# Mutating a minibinder against Methanothrix FecC

An arginine on a loop marks one edge of a largely hydrophobic site on the iron(III) dicitrate transport system permease protein FecC from Methanothrix. The target sequence, which may represent a single domain, is paired here with an 82-residue minibinder. Every structure and outcome below is a prediction, and none rests on a binding measurement.

Target sequence: MVQIDPDVILQSEPSTKNYTEDELAQLRDEIMSRPELQSAKAVEDGRVFVMSGKITSGIRAIVGELYLAKWLHPQRFEDVDPDVVHRELIDKFYGLELEGAYAFPSSSFLDMEIE

Starting binder: MSLNELLKEAAEAFGNQVSEVFEAYASGKISDEQLIEILSASIDIAEMIPDALARDDEDLDEEAVEEFEELLDEAIEKMRNL

In silico complex, binder last:
Amino acid sequence: MVQIDPDVILQSEPSTKNYTEDELAQLRDEIMSRPELQSAKAVEDGRVFVMSGKITSGIRAIVGELYLAKWLHPQRFEDVDPDVVHRELIDKFYGLELEGAYAFPSSSFLDMEIE
Amino acid sequence: MSLNELLKEAAEAFGNQVSEVFEAYASGKISDEQLIEILSASIDIAEMIPDALARDDEDLDEEAVEEFEELLDEAIEKMRNL
Repeated sequence: MVQIDPDVILQSEPSTKNYTEDELAQLRDEIMSRPELQSAKAVEDGRVFVMSGKITSGIRAIVGELYLAKWLHPQRFEDVDPDVVHRELIDKFYGLELEGAYAFPSSSFLDMEIE
Repeated sequence: MSLNELLKEAAEAFGNQVSEVFEAYASGKISDEQLIEILSASIDIAEMIPDALARDDEDLDEEAVEEFEELLDEAIEKMRNL
């Protein structure tokens, strides 16, 4: 578990495991429900994020930074969709369609909540 | 996390990513064409961060912005010289 500052919790998952969006959402929900964290400002404000180790380091590390930047400053990144950026990167590198989930909240989840 | 902390973390991540791409190339894991495509995509993604963070922000550390922009310029120059 990685905490960036007292107002933000970032949970990094092992880079060797593939995840579904539901699995990442459940991990975030577990953190949000921990009794010892209920008074934490990050939990009160909903600034709890989950990210796969596959994008926190290595040749995809900048994707992880893009997610973090959008999560913390969404108004500055309104025209940027990190899910789309990640998919395009994998297509370019490997000629493959991106499978699995790498960060939660996802871009589509955030778009639905804004509306 | 402050905008300046984000910018510095992103700059470090970008620098490390570029180094890892060239390591993969040097070890034969990626082709000449893949090197160019990966670098170009990495630069395009990385540019989004300082561009968005510098928008309307009076408190952003100019030195941190310049350091990130220097890393971007270096990567572009390396790609141009391939």

The binder's first helix runs from target Leu68 and Ala69 past Glu65 to a loop holding Gly58 and Ile59. Its second helix covers target Ile62, Leu66, Phe77, Val85 and Phe93, and the following loop meets the arginine, target Arg76. Each variant is built from and compared with the parent sequence, the leading design at that point.

## Glu9→Ser and Glu20→Ser

With Glu9→Ser and Glu20→Ser in the first helix, the variant comes out ahead in the prediction. Binder Glu9 sits near the similarly charged target Glu65, whereas Ser9 hydrogen-bonds to it. Ser20 keeps the contact with target Gly58 and adds Ile59. Trading repulsion for a hydrogen bond plausibly helps, though neither mutation is tested alone. Both enter the parent sequence.

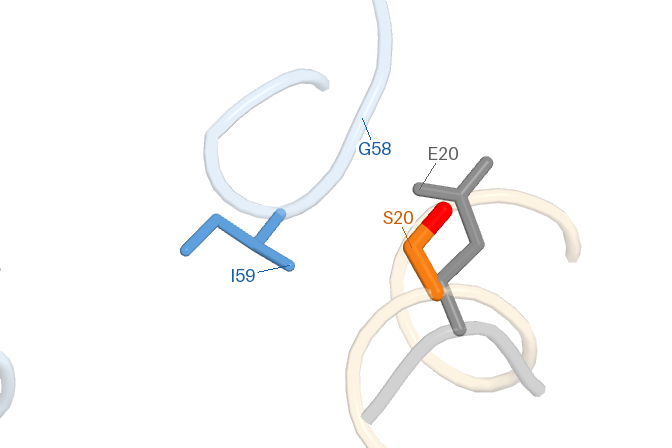
Glu20→Ser beside target Gly58 and Ile59, with the old side chain gray, the new one orange and target residues blue. Here and below, any dashes link polar atoms that lie close in one sampled model; the text follows the consensus of the predictions, so the two can differ.

## Gln17→Glu, Glu37→Ala and Ala46→Ser

Combining Gln17→Glu, Glu37→Ala and Ala46→Ser puts the variant behind. Binder Gln17 hydrogen-bonds to the backbone of target Ile59, Ala61 and Ile62, while Glu17 keeps only the Ile62 bond. A carboxylate cannot donate hydrogen bonds and is costly to bury, which may matter here. In the second helix, Ala37 grazes target Lys92 and Phe93, and Ser46 sets a polar group against target Ile62. Binder Ala52 also loses its backbone bond to target Arg76. The parent sequence stands.

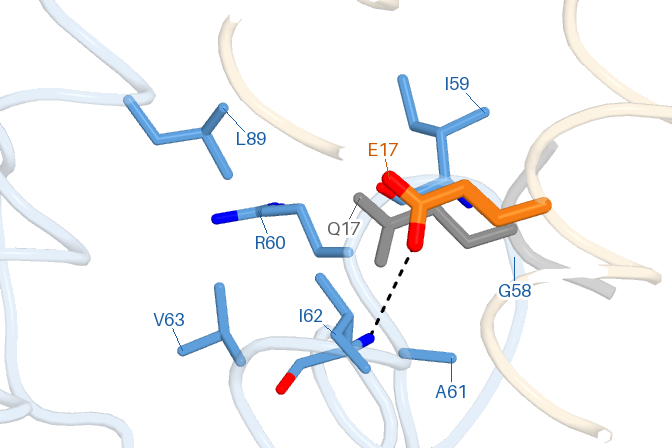
Gln17→Glu near target Ile59, Arg60, Ala61 and Ile62.

## Leu53→Val and Asp56→Met

The variant carrying Leu53→Val and Asp56→Met comes out far behind in the prediction. At the end of the second helix, Leu53 rests on target Phe77 and bonds through its backbone to target Arg76. Val53 holds neither contact, perhaps because it is shorter and less suited to a helix. Met56, in the loop, leans on target Arg76, while binder Met1 loses its bond to target Asp5 and binder Ile49 leaves target Ile62. Neither mutation is kept.

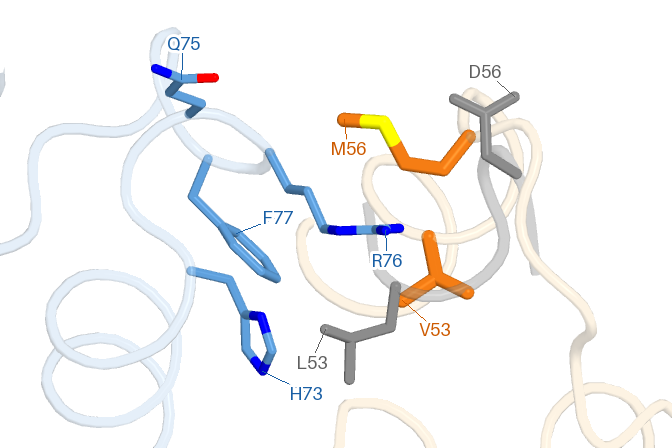
Leu53→Val and Asp56→Met with target His73, Arg76 and Phe77.

## Gln17→Ser, Ile38→Met and Ala52→Leu

Together, Gln17→Ser, Ile38→Met and Ala52→Leu move the design ahead. Ser17 preserves the bonds to the backbone of target Ile59, Ala61 and Ile62 with a smaller neutral side chain. Flexible Met38 reaches target Ile59 as well as Phe93, and Leu52 lies against target Phe77, though without alanine's Arg76 contacts. Binder Met48 and Ile49 give up some packing. Better filling of hydrophobic space may outweigh those losses, but the credit cannot be divided. All three mutations carry forward.

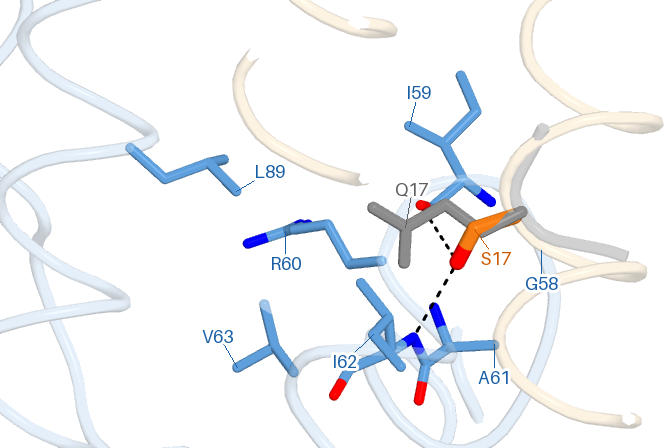
Gln17→Ser near target Ile59, Arg60, Ala61 and Ile62.

## Leu3→Ile and Met48→Leu

Leu3→Ile with Met48→Leu comes out about level with the parent sequence. Early in the first helix, Ile3 retains target His73 but loses Arg76. In the second, Leu48 meets target Val80 as methionine does. These conservative swaps seem tolerated, but are not adopted.

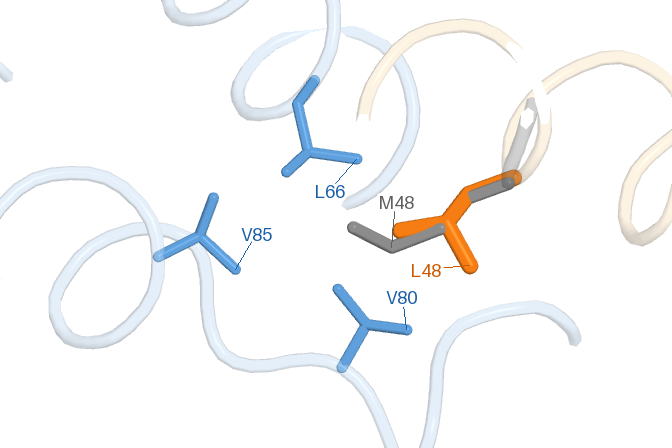
Met48→Leu with target Leu66, Val80 and Val85.

## Ala46→Ser and Ile49→Gly

The prediction places Ala46→Ser with Ile49→Gly far behind. In the parent sequence, Ala46 touches target Ile62, and Ile49 lies loosely over target Ile62, Glu65, Leu66 and Phe77. The variant cannot be placed reliably, so its contacts are unknown. Glycine may leave a cavity and loosen the second helix, while serine adds polarity to a greasy patch. Both are dropped.

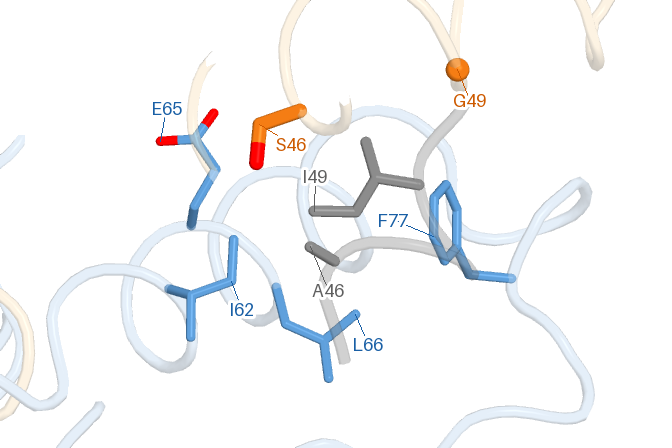
Ile49→Gly and Ala46→Ser laid onto the parent's pose, with target Ile62, Glu65, Leu66 and Phe77.

## Ser17→Met, Ile45→Asp and Leu53→Ile

With Ser17→Met, Ile45→Asp and Leu53→Ile, the design falls far behind. No trustworthy complex emerges, so any explanation rests on the parent's contacts. Methionine lacks the hydroxyl that ties Ser17 to the target backbone. Aspartate brings charge to where Ile45 covers target Ile62, Leu66 and Val85, and Ile53 changes the shape facing target Phe77. Any of these could contribute, and the parent sequence is retained.

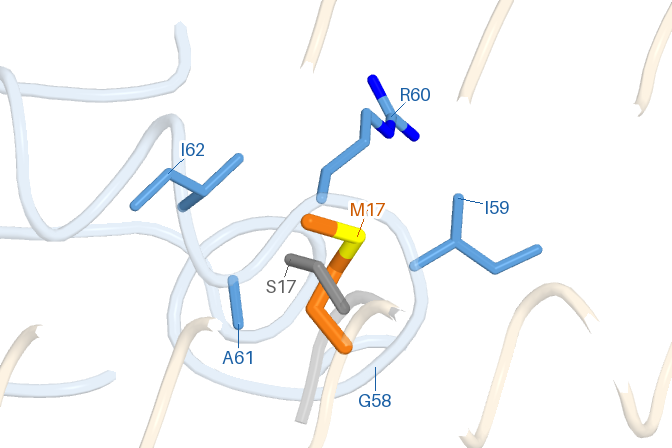
Ser17→Met laid onto the parent's pose, with target Gly58 through Ile62.

## Ala13→Gly and Pro50→Leu

Ala13→Gly plus Pro50→Leu comes out ahead in the prediction. In the first helix, Ala13 sits against target Ala61 and Glu65, which Gly13 only brushes. Position 50 has no lasting target contact with either side chain. Elsewhere, binder Ile49 gains target Ile62 and Glu65, binder Leu6 gains target Leu72, and binder Ala10 eases off target Glu65. Removing proline may regularize the second helix, or glycine may allow a closer approach. Both mutations join the parent sequence.

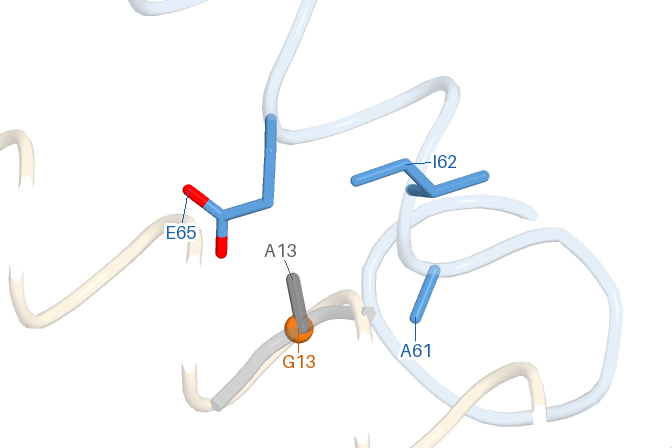
Ala13→Gly facing target Ala61, Ile62 and Glu65.

## Ser31→Gly and Glu58→Pro

Ser31→Gly and Glu58→Pro leave the prediction essentially unchanged. Both lie in binder loops, and neither engages the target before or after. Binder Met1 gains a backbone bond to target Asp7 and binder Leu53 reaches target His73, with no evident benefit. The mutations are set aside.

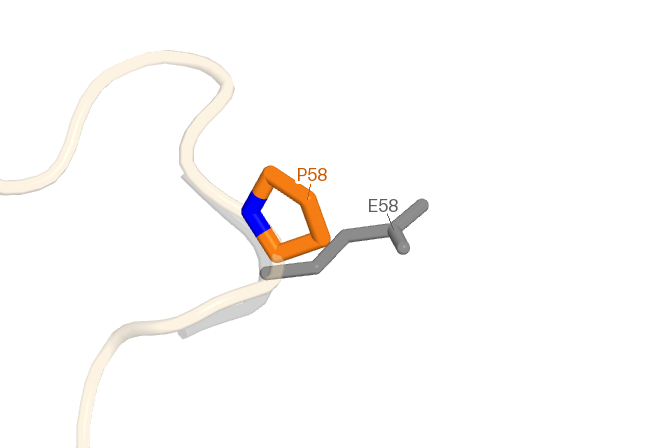
Glu58→Pro, with no target residue near enough to draw.

## Asn16→Glu and Arg55→Lys

The variant with Asn16→Glu and Arg55→Lys finishes roughly even. Glu16 keeps asparagine's contact with target Ala61, extends to Ser57 and Gly58, and hydrogen-bonds to the Gly58 backbone. Lys55 preserves the bond to target Arg76, which uses the binder's main chain. Binder Ile49 slips off target Ile62, possibly offsetting the gains. The parent sequence stays.

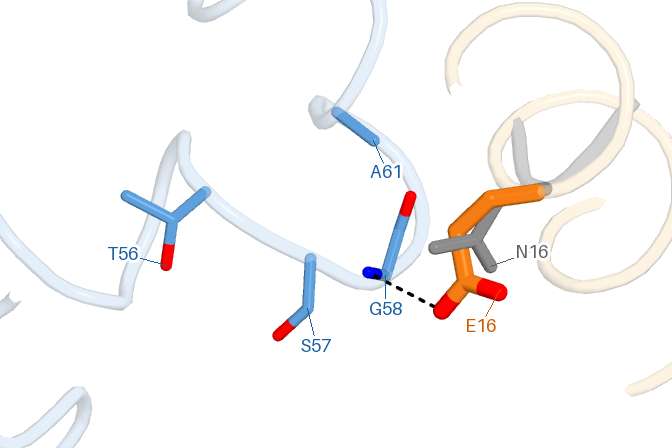
Asn16→Glu beside target Thr56, Ser57, Gly58 and Ala61.

## Ala41→Ile and Met48→Arg

Ala41→Ile and Met48→Arg, both in the second helix, come out neither ahead nor behind. Ile41 exchanges alanine's contact with target Phe93 for Leu89 and Lys92. Arg48 still meets target Val80, presumably through the hydrocarbon part of its side chain. Neither carries forward.

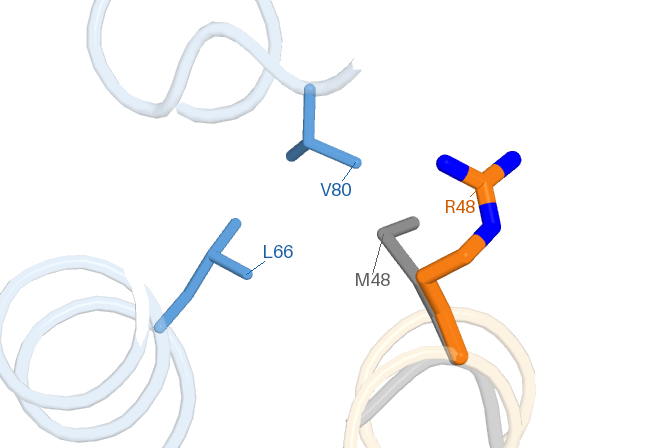
Met48→Arg with target Leu66 and Val80.

## Leu3→Lys, Asp44→Arg and Met48→Arg

Introducing Leu3→Lys, Asp44→Arg and Met48→Arg gives a near tie in the prediction. Lys3 keeps leucine's contacts with target His73 and Arg76, although it brings positive charge close to that arginine. Position 44 stays clear of the target, and Arg48 only skims target Val80. These positions appear peripheral enough to accept charge. The parent sequence is unchanged.

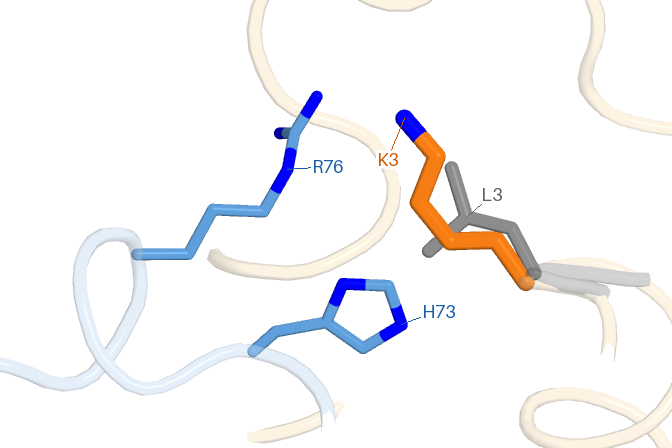
Leu3→Lys next to target His73 and Arg76.

## Arg55→Thr and Asp57→Glu

The loop mutations Arg55→Thr and Asp57→Glu come out about level. Thr55 maintains the backbone bond to target Arg76, and Glu57 maintains the salt bridge to it. Unchanged interactions fit the unchanged result, and the pair is not kept.

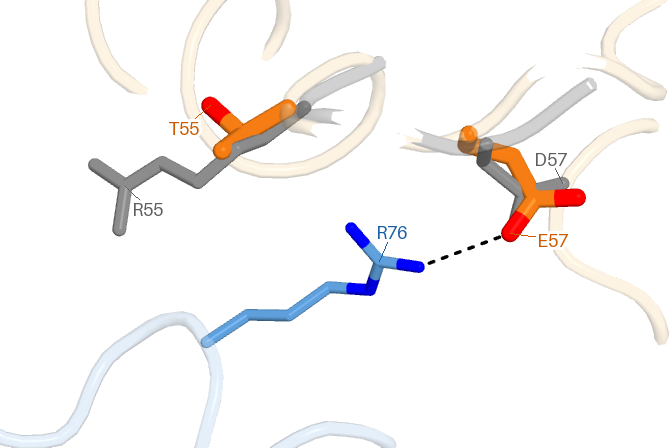
Arg55→Thr and Asp57→Glu around target Arg76.

## Ala10→Tyr and Leu52→Ile

Ala10→Tyr with Leu52→Ile lands behind in the prediction. Where Ala10 hardly reaches the target, Tyr10 lies across target Glu65, Leu68 and Ala69 and hydrogen-bonds to His73. However, binder Met1 loses target Leu72, and binder Leu3 loses target His73 and Arg76, suggesting that the ring displaces the start of the first helix. Ile52 touches target Arg76 and Phe77 but lacks leucine's backbone bond to Arg76. Either mutation could be responsible, and both are discarded.

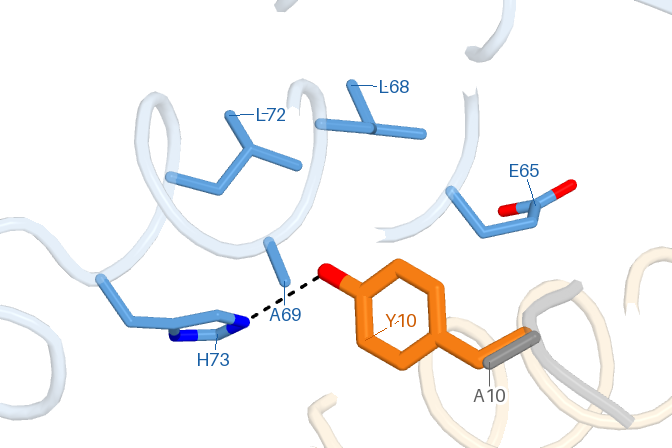
Ala10→Tyr among target Glu65, Leu68, Ala69, Leu72 and His73.

## Arg55→His and Asp57→Ala

With Arg55→His and Asp57→Ala, the variant roughly matches the parent sequence. His55 keeps the backbone bond to target Arg76, while Ala57 gives up the salt bridge. That bridge seems to add little to predicted binding, perhaps because water competes for the charges. Neither mutation is adopted.

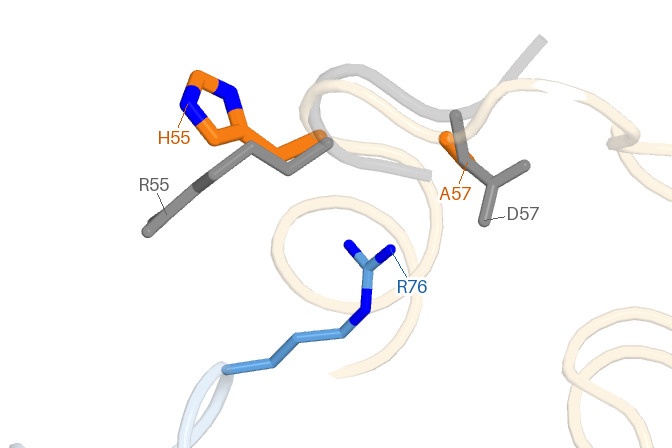
Arg55→His and Asp57→Ala around target Arg76.

## Ala41→Met and Leu53→Asn

Pairing Ala41→Met with Leu53→Asn leaves the design behind. Met41 shifts from target Phe93 to Leu89 and Lys92, much as Ile41 does in a level variant. Asn53 retains the backbone bond to target Arg76 but loses Phe77. That lost hydrophobic contact is a plausible cause, though binder Leu6, Ala46 and Met48 also shed contacts. The parent sequence holds.

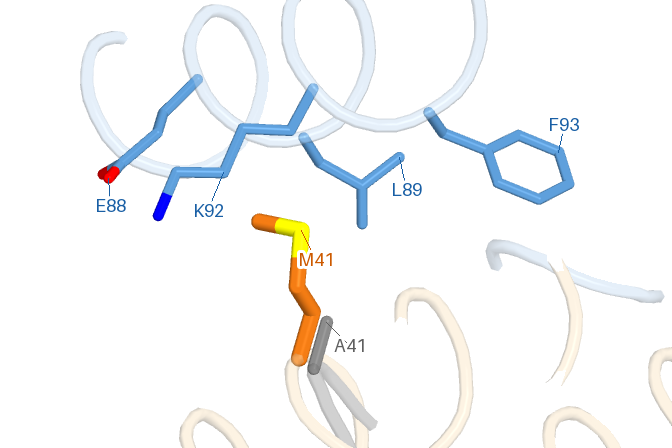
Ala41→Met near target Glu88, Leu89, Lys92 and Phe93.

## The resulting design

The best design is the variant that introduces Ala13→Gly and Pro50→Leu, inheriting Glu9→Ser, Glu20→Ser, Gln17→Ser, Ile38→Met and Ala52→Leu. It comes out far ahead of the starting binder, with a confidently predicted interface.

Final binder: MSLNELLKSAAEGFGNSVSSVFEAYASGKISDEQLIEMLSASIDIAEMILDLLARDDEDLDEEAVEEFEELLDEAIEKMRNL

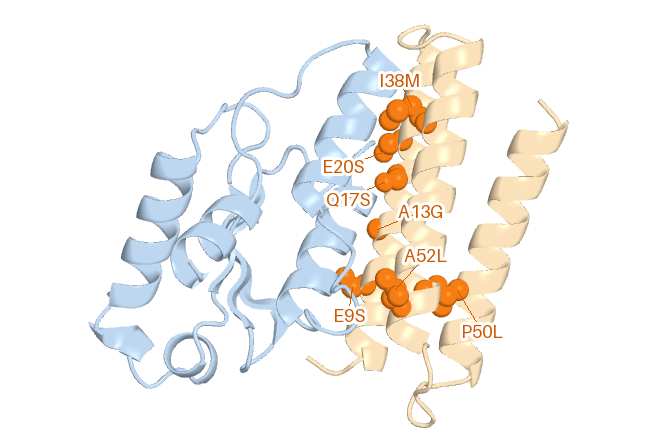
The final complex, with the target pale blue, the binder pale orange and side chains that differ from the start as orange spheres.

## What this target wants from a binder

Along the binder's first helix, the predictions favor small, neutral residues: serine at 17 to bond with the backbone of target Ile59, Ala61 and Ile62, serine at 9 beside target Glu65, and little bulk at 10, 13 and 20. Binder Met1 and Leu6 add packing around target Leu72.

Along the second helix, they favor a hydrophobic face and no proline at 50. Binder Met38 spans target Ile59 and Phe93, binder Ile45 and Ile49 cover target Ile62 and Leu66, and binder Leu52 and Leu53 meet target Phe77 while their backbones engage Arg76. Binder positions 3, 48, 55 and 57 accept varied side chains.

The predictions disfavor variants with glutamate or methionine at 17, tyrosine at 10, aspartate at 45, serine at 46, glycine at 49, or valine, isoleucine or asparagine at 53. Because these mutations all arrive in combinations, each preference remains an inference.